Client: Which surface of the target does this nanobody cover?

Consultant: A patch of strands and loops, plus part of a helix, on the bacterial UPF0251 protein SAMN04487824_12715. All structures and effects on binding here are computed, not measured.

Client: The target sequence is: MAGRKEKPRRVGIVPEYVSFSPGGLDAPRERRVQLTLDELEAIRLIDLEGLDQHQAAERMCVARATVAAVYARARHDIADALVNGKKIAIGGGSVTLAPLATRATPWPHKLEKNMTRIAVTHEDGNVFQHFGRTQSFKLYDVEDGKVVTSQVVGAGGVSHGALAGLLAENGVDVLICGGLGGGALAALQRAGVRVYGGAQGPADDAVASYLAGSMQQTDEASCDHHGHHEGGCGHGGCGH

The starting binder, numbered sequentially like the target, is: EVQLVESGGGLVQAGGSLRLSCVASGIDLIGYPIAWYRQPPGNERDWVATIFLGRIKYADSVKGRFTVSRDNAKNTLYLQMNSLEPEDTATYYCWDPFWEIWGQGTLVTVSS

In silico complex, binder last:
């Protein structure tokens, strides 16, 4: 290292897999490259999640120039491994682990496939009011009308247009939220997610109200403009 | 040179407790995965637990009885073993998958 310590880079995952070996290698000695945790994070944010370097720098809590350098090194080392048949060993780097709400943590599997999974848009124990902006969800797995497990999971790095897909891919059956737009509602309905909007206050209380049958399913966006349009936009499901 | 050295093994009666240590030299344990394995007499090595960036995973056979911890100041990984059973008799190793090194092992014998 140079005489100055590197600023810690914030990372959003703990890797499940830390060694990648070439197949069919006949070399008498295995060669390797190190991919540090901050290098892995830069590749994940930019190449897998589609962020630009500025957005990645914000997520990693470092300057854009630092991300540019880390990213260039990561790409070179991965390319070297792929082209020259080297093992990739993941570890090290000057890093800190991001708060749970911003982590790209795999969502938990249901204990039983037939459980109902409820997701609530979540901030600090309360229903978060804007579906497209939520940074986290609280998941509730329900059997026989009773919550068996619950936990907070992150929505970090997922664009608001992809949230419906995230919910569906993770087995969510019901969404409880505050407000959402017509595009989001339509996407959720297409994904088979039943939507209960207009909730406020503690997330646990919203789930209790749902389980008690006290909530009305949302069939239309909260902003429903069927108004007349004489020279302007009066139709339609106005993106209003 | 990177080295891992286990210690703390010994003879203990069933139901007892024992704490193993794995001291690392030549590397800082922060940022690298480290695992405990054990090899029962006449058997293959079995995975026990792994710690990586504060995430700890345990094999089902030891969950609730064994606890992993780390002392960063001493560059040492610990395995606290409680409610020991004769089936826990093994040589215990620490393993660093990044450096691909094993420690020398420390023998634990649990008597009936």
């Amino acid at each position: 290292m140079a005489g100055r310590k590197e600023k810690p880079r914030r990372v959003g995952i703990v890797p499940e897999y830390v060694s990648f070996s070439p197949g069919g290698l006949d070399a008498p000695r295995e060669r390797r490259v190190q991919l540090t945790l901050d290098e892995l994070e830069a590749i994940r944010l930019i190449d897998l999640e589609g962020l630009d370097q500025h957005q990645a720098a914000e997520r990693m809590c470092v300057a854009r120039a630092t991300v540019a350098a880390v990213y260039a090194r990561a790409r070179h080392d991965i390319a070297d491994a792929l082209v020259n048949g080297k093992k990739i060993a993941i570890g090290g780097g000057s890093v800190t682990l991001a708060p749970l709400a911003t982590r790209a943590t795999p969502w938990p599997h249901k204990l039983e496939k037939n459980m109902t999974r409820i997701a609530v848009t979540h901030e600090d124990g309360n229903v978060f009011q804007h579906f497209g902006r939520t940074q986290s969800f609280k998941l509730y797995d329900v059997e026989d009308g009773k919550v068996v497990t619950s936990q907070v999971v992150g929505a970090g790095g997922v664009s608001h247009g992809a949230l419906a897909g995230l919910l569906a891919e993770n087995g969510v059956d019901v969404l409880i939220c505050g407000g959402l737009g017509g595009g989001a509602l339509a996407a959720l309905q297409r994904a088979g997610v039943r939507v209960y909007g207009g909730a406020q206050g503690p997330a646990d209380d919203a789930v209790a109200s749902y389980l008690a049958g006290s909530m009305q399913q949302t069939d239309e966006a909260s902003c429903d403009h069927h108004g007349h349009h004489e020279g302007g936009c009066g139709h339609g499901g106005c993106g209003h | 040179e990177v080295q891992l050295v286990e210690s703390g093994g010994g003879l203990v009666q069933a139901g007892g407790s024992l704490r193993l240590s794995c001291v690392a030299s030549g590397i800082d344990l922060i940022g690298y995965p480290i695992a405990w394995y054990r090899q029962p007499p006449g058997n293959e090595r079995d995975w026990v637990a792994t710690i990586f960036l504060g995430r700890i995973k345990y094999a089902d056979s030891v969950k609730g009885r064994f606890t992993v911890s780390r002392d960063n100041a001493k560059n040492t990984l610990y395995l606290q073993m409680n409610s020991l059973e004769p089936e826990d008799t093994a040589t215990y190793y620490c393993w660093d998958p990044f450096w691909e090194i094993w420690g020398q092992g420390t023998l634990v014998t649990v008597s009936s």

Is binding preserved in the Ile30Tyr+Trp99Phe mutant?

Consultant: Preserved and improved, by prediction, making this the baseline. In CDR1, Ile30 has no lasting contact, whereas Tyr30 rests against target Val95 and hydrogen-bonds to the Leu97 backbone. CDR3 position 99 contributes little contact either way. Tyrosine seems the likelier cause, but neither replacement is isolated.

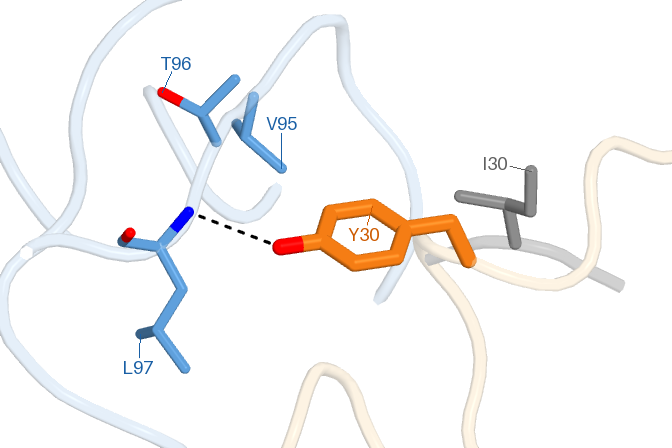
Ile30Tyr beside target Val95, Thr96 and Leu97, with the old side chain gray, the new orange and target residues blue. Throughout, dashed lines are the polar contacts of just the one model drawn; only those that persist from model to model count as bonds in the text.

Client: Should Gly26Pro be considered a gain-of-binding mutant?

Consultant: No, it is predicted to be neutral, and the baseline stays. Neither residue engages the target from this CDR1 position.

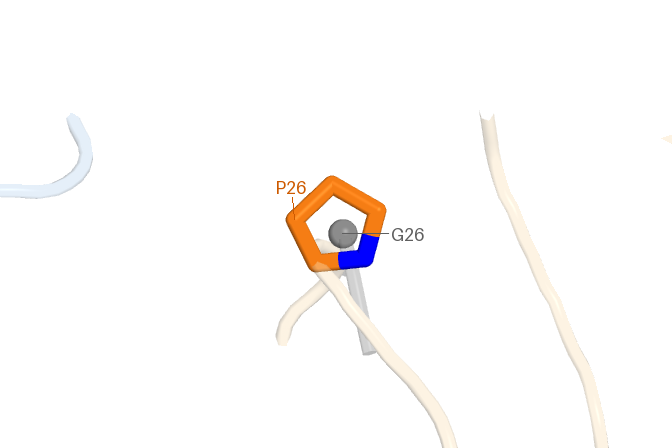
Gly26Pro, with no target residue close enough to draw.

Client: Does Gly54Trp make the binder stick better?

Consultant: No, it makes predicted binding far worse. Glycine in CDR2 only grazes target Leu97, while tryptophan presses against Ile13, Val14, Leu97 and Arg103. However, binder Tyr30 and Tyr32 lose their hydrogen bonds, suggesting that the bulky ring unseats CDR1.

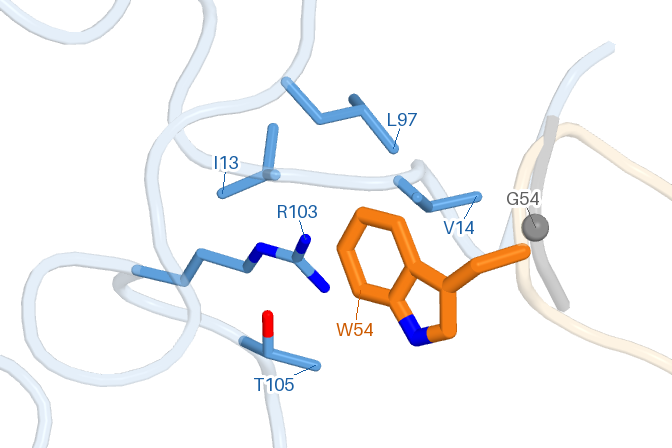
Gly54Trp near target Ile13, Val14, Leu97 and Arg103, with the old binder overlaid on the new pose.

Client: Is binding preserved with Pro33Ile+Phe98Leu?

Consultant: No, it is predicted to fall sharply. Ile33 gains contact with target Val18, but Leu98 in CDR3 loses the ring's packing against target Arg32 and Ile90. The binder shifts, its Lys57 loses a salt bridge to target Glu16, and its Glu100 switches from target Lys87 to Arg32. Either replacement could be responsible.

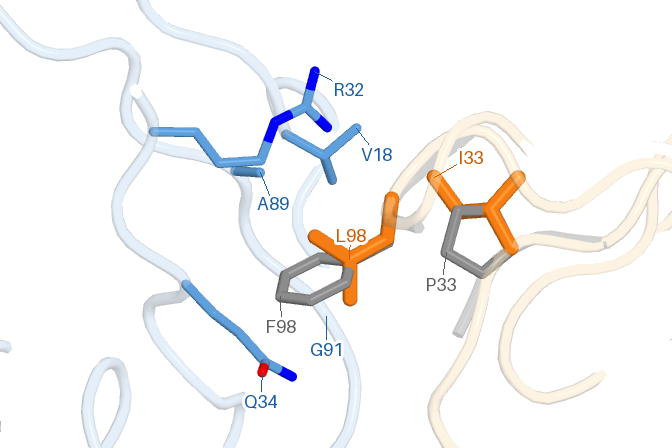
Pro33Ile+Phe98Leu near target Val18, Arg32 and Gln34, with the old binder overlaid on the new pose.

Client: Does Gly31Ser count as a gain of binding?

Consultant: Yes, it gains predicted binding and becomes the baseline. Serine keeps the backbone-to-backbone hydrogen bond with target Gly92 and adds packing there, plausibly because a small side chain fits this glycine-rich loop. Binder Tyr30 and Pro97 also gain packing, although Arg55 loses its hydrogen bonds to the target backbone.

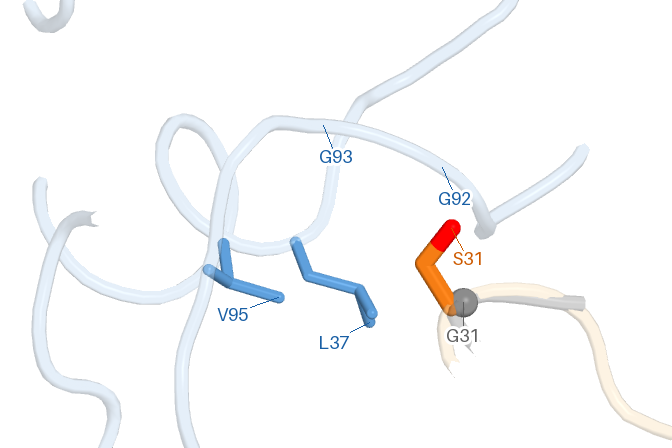
Gly31Ser beside target Leu37, Gly92, Gly93 and Val95.

Client: Does Tyr30Pro+Ser31Arg+Lys57Asp tighten binding?

Consultant: No, modelled binding is far worse. Arg31 keeps its hold on target Gly92 and adds a hydrogen bond to Gly93, but Pro30 abandons target Val95, Thr96 and Leu97. Asp57 reverses a charge, losing the salt bridge to target Glu16. Both losses may contribute.

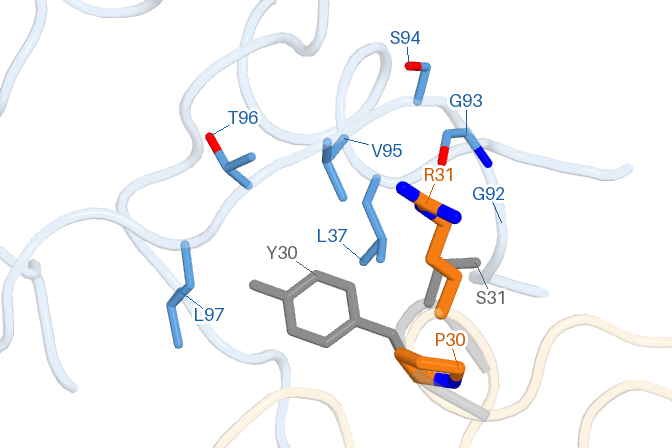
Tyr30Pro+Ser31Arg beside target Gly92, Gly93, Val95, Thr96 and Leu97.

Client: Is binding preserved with Lys57His alone?

Consultant: No, the prediction is reduced binding. Histidine, shorter and mostly uncharged, loses the salt bridge to target Glu16 and finds no other partner. This suggests that the charge pair matters.

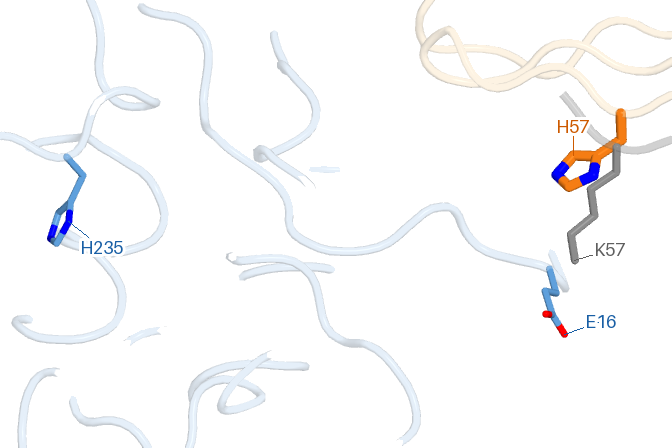
Lys57His with target Glu16 and His235.

Client: Should Phe98Val be considered a gain?

Consultant: No, computed binding is about level, so the baseline stands. Valine retains the backbone hydrogen bond to target Arg32 and contact with Gln34, while giving up packing against Arg32, Ala89, Ile90 and Gly91. The ring appears dispensable.

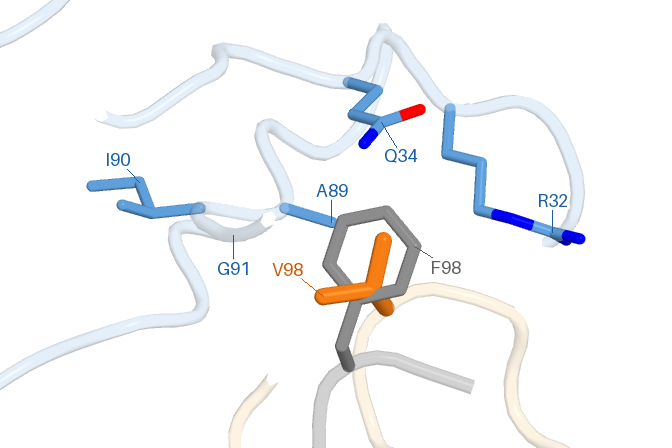
Phe98Val beside target Arg32, Gln34, Ala89, Ile90 and Gly91.

Client: Does Arg55Lys+Phe98Ile+Phe99Asp help the binder stick?

Consultant: No, it makes predicted binding worse. Lys55 keeps arginine's contacts with target Val14 and Glu16. Ile98 loses its backbone hydrogen bond and packing with target Arg32, which position 99 merely brushes before and after. Binder Tyr30, Tyr32 and Pro97 also lose some packing. No single replacement can be blamed.

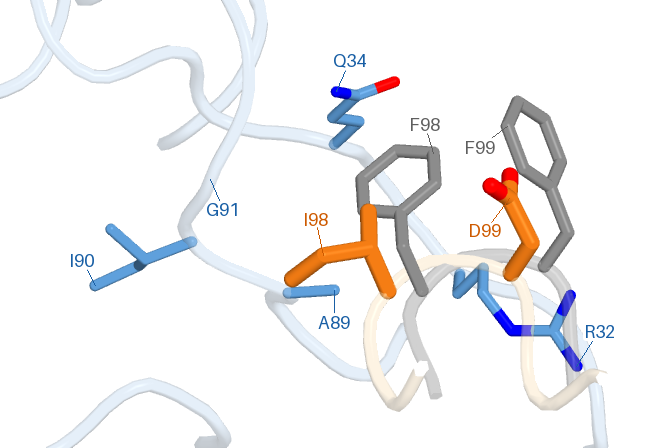
Phe98Ile+Phe99Asp near target Arg32, Gln34 and Ala89.

Client: Is binding preserved in Tyr32Asn+Phe99Trp?

Consultant: No, it is greatly reduced in the model. Tyr32 hydrogen-bonds to target Gln34 and lies across Gly91 and Gly92, whereas asparagine only bonds to the Gly92 backbone. Position 99 stays peripheral. Glycines leave backbone exposed for a flat ring to cover, so losing tyrosine probably hurts, though that effect is not isolated.

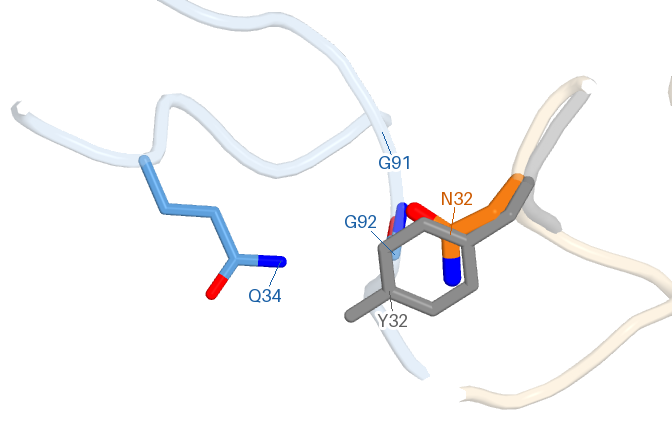
Tyr32Asn beside target Gln34, Gly91 and Gly92.

Client: Is Phe52Leu a gain-of-binding mutant?

Consultant: No, it is predicted to be neutral and is not carried forward. Leucine in CDR2 still meets target Val14 and Pro15 but no longer reaches Val18 or Leu37. A smaller hydrophobic side chain apparently suffices.

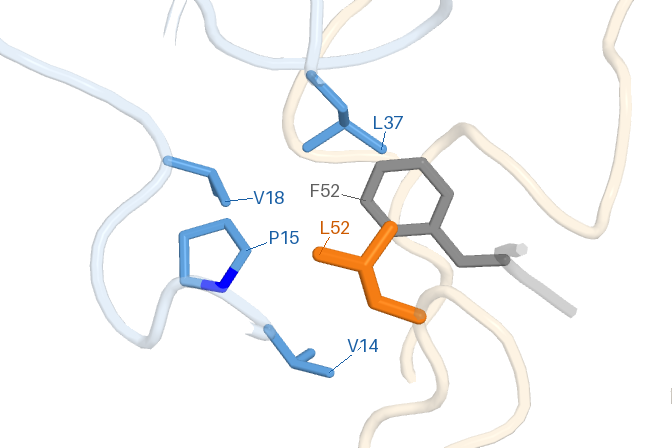
Phe52Leu beside target Val14, Pro15, Val18 and Leu37.

Client: Does Phe52Leu+Gly54Asp+Phe98Val make it stick better?

Consultant: Yes, it improves predicted binding and becomes the baseline. Leu52 and Val98 cover less than the rings they replace, but Asp54 settles against target Leu97, where glycine has no stable contact. Binder Ser31 gains a hydrogen bond to target Gly93, and binder Glu100 a salt bridge to target Arg32. The other replacements are each neutral alone, which points to Asp54 or to the combination.

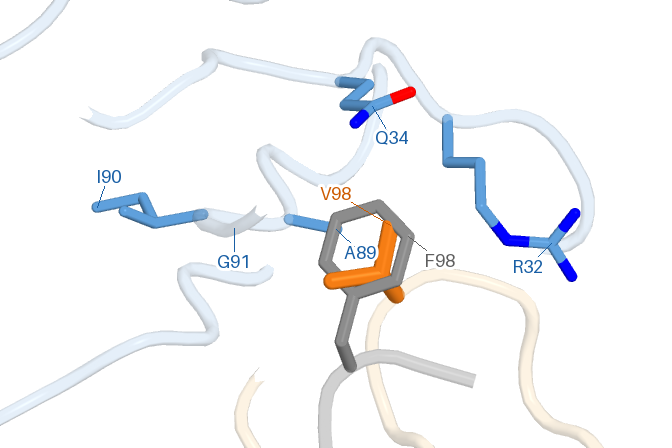
Phe98Val in the combined mutant, near target Gln34, Ala89 and Gly91.

Client: Is binding preserved with Tyr30Phe+Leu52Phe+Val98Phe?

Consultant: No, it is expected to weaken. The rings at 52 and 98 regain broader packing, but Phe30, lacking a hydroxyl, touches target Leu97 without hydrogen-bonding to it. The new links to target Gly93 from Ser31 and to Arg32 from Glu100 also disappear. Extra packing seemingly fails to offset these polar losses.

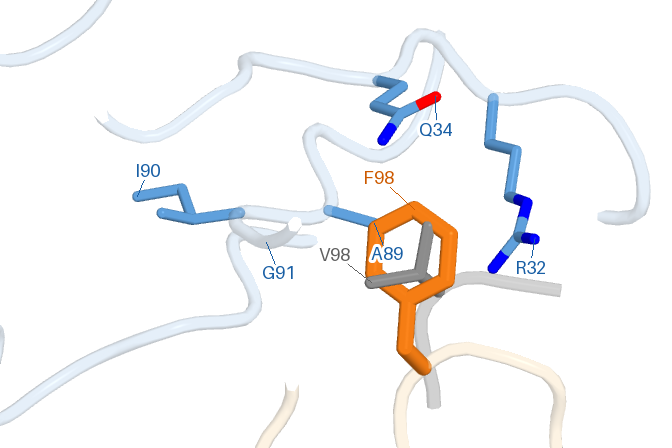
Val98Phe beside target Arg32, Gln34, Ala89, Ile90 and Gly91.

Client: Should Ser31Asn+Leu53Trp be considered a gain?

Consultant: No, it suffers a large predicted loss. Trp53 adds target Val11 and Pro15 to leucine's contacts with Val14, Leu37 and Leu97. Asn31 keeps the backbone bond to target Gly92, but moves its packing to Val95 and loses the Gly93 bond. Binder Tyr32 also loses its bond to target Gln34. Crowding by either larger residue is plausible.

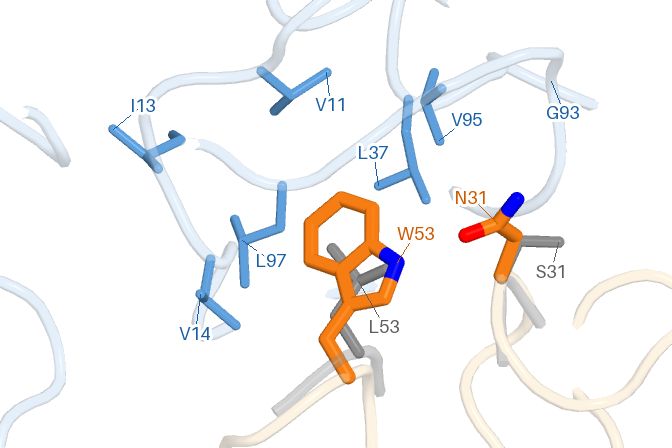
Ser31Asn+Leu53Trp near target Val11, Val14, Leu37 and Val95, with the old binder overlaid on the new pose.

Client: Does Pro97Glu strengthen binding?

Consultant: Yes, computed binding improves, giving a new baseline. Proline in CDR3 only skims target Val18 and Ala89, whereas glutamate lies against Val18. No salt bridge appears, so the contacts explain little. Its aliphatic stem or a freer backbone may help.

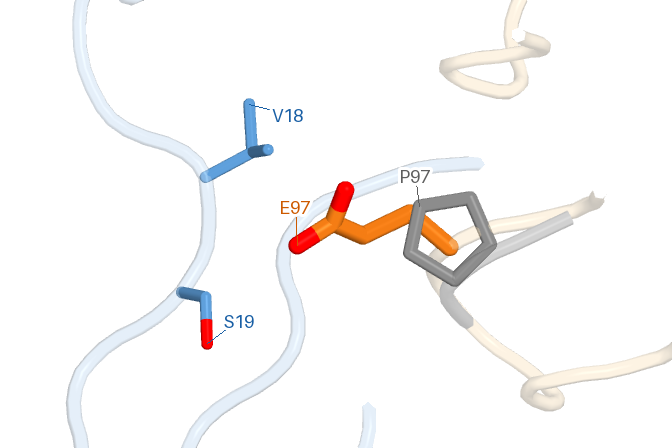
Pro97Glu near target Val18 and Ser19, with the old binder overlaid on the new pose.

Client: Is binding preserved in Tyr58Gln?

Consultant: Yes, it is essentially preserved in the prediction, and the baseline stays. This CDR2 tyrosine scarcely reaches target Val148, and glutamine makes no lasting contact.

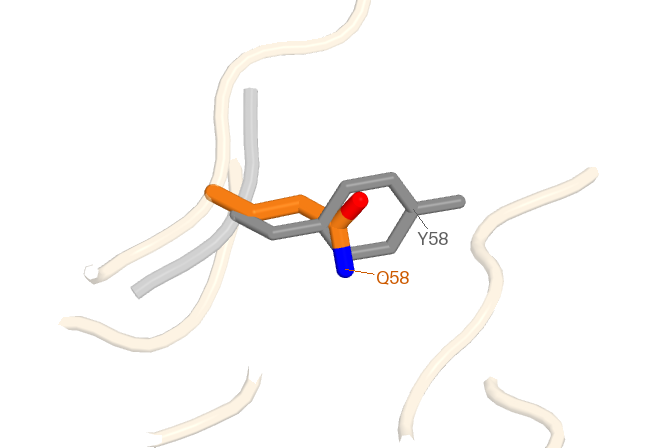
Tyr58Gln, with no target residue close enough to draw.

Client: Which design is best overall?

Consultant: The one carrying Ile30Tyr+Gly31Ser+Phe52Leu+Gly54Asp+Pro97Glu+Phe98Val+Trp99Phe. It is predicted to bind far better than the start, with a confidently modelled interface. Its sequence is: EVQLVESGGGLVQAGGSLRLSCVASGIDLYSYPIAWYRQPPGNERDWVATILLDRIKYADSVKGRFTVSRDNAKNTLYLQMNSLEPEDTATYYCWDEVFEIWGQGTLVTVSS

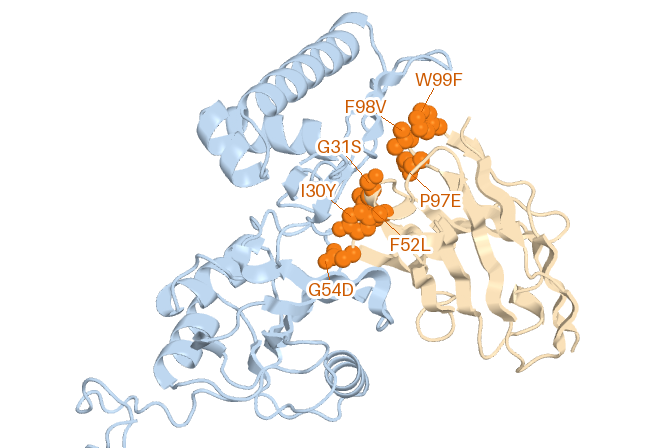
The final complex, with the target pale blue, the binder pale orange and side chains that differ from the start as orange spheres.

Client: What does this target want from a binder?

Consultant: In CDR1, the predictions favor hydrogen bonding with a close fit: Tyr30 reaching the target's Leu97 backbone, a small Ser31 against target Gly92 and Gly93, and Tyr32 covering target Gly91 and Gly92 while bonding to Gln34.

In CDR2, they favor moderate hydrophobic residues at 52 and 53 around target Val14, and positive charges at 55 and 57 for target Glu16. Asp54 fits against target Leu97 and, in the final model, pairs with Arg103.

In CDR3, they favor Glu97 against target Val18, backbone hydrogen bonds to target Arg32, and Glu100 near target Lys87. Valine is enough at 98.

They argue against tryptophan at 54 and losing the positive charge at 57. Less certainly, since these replacements come in combinations, they also disfavor enlarging 31 and 53 or removing either CDR1 tyrosine.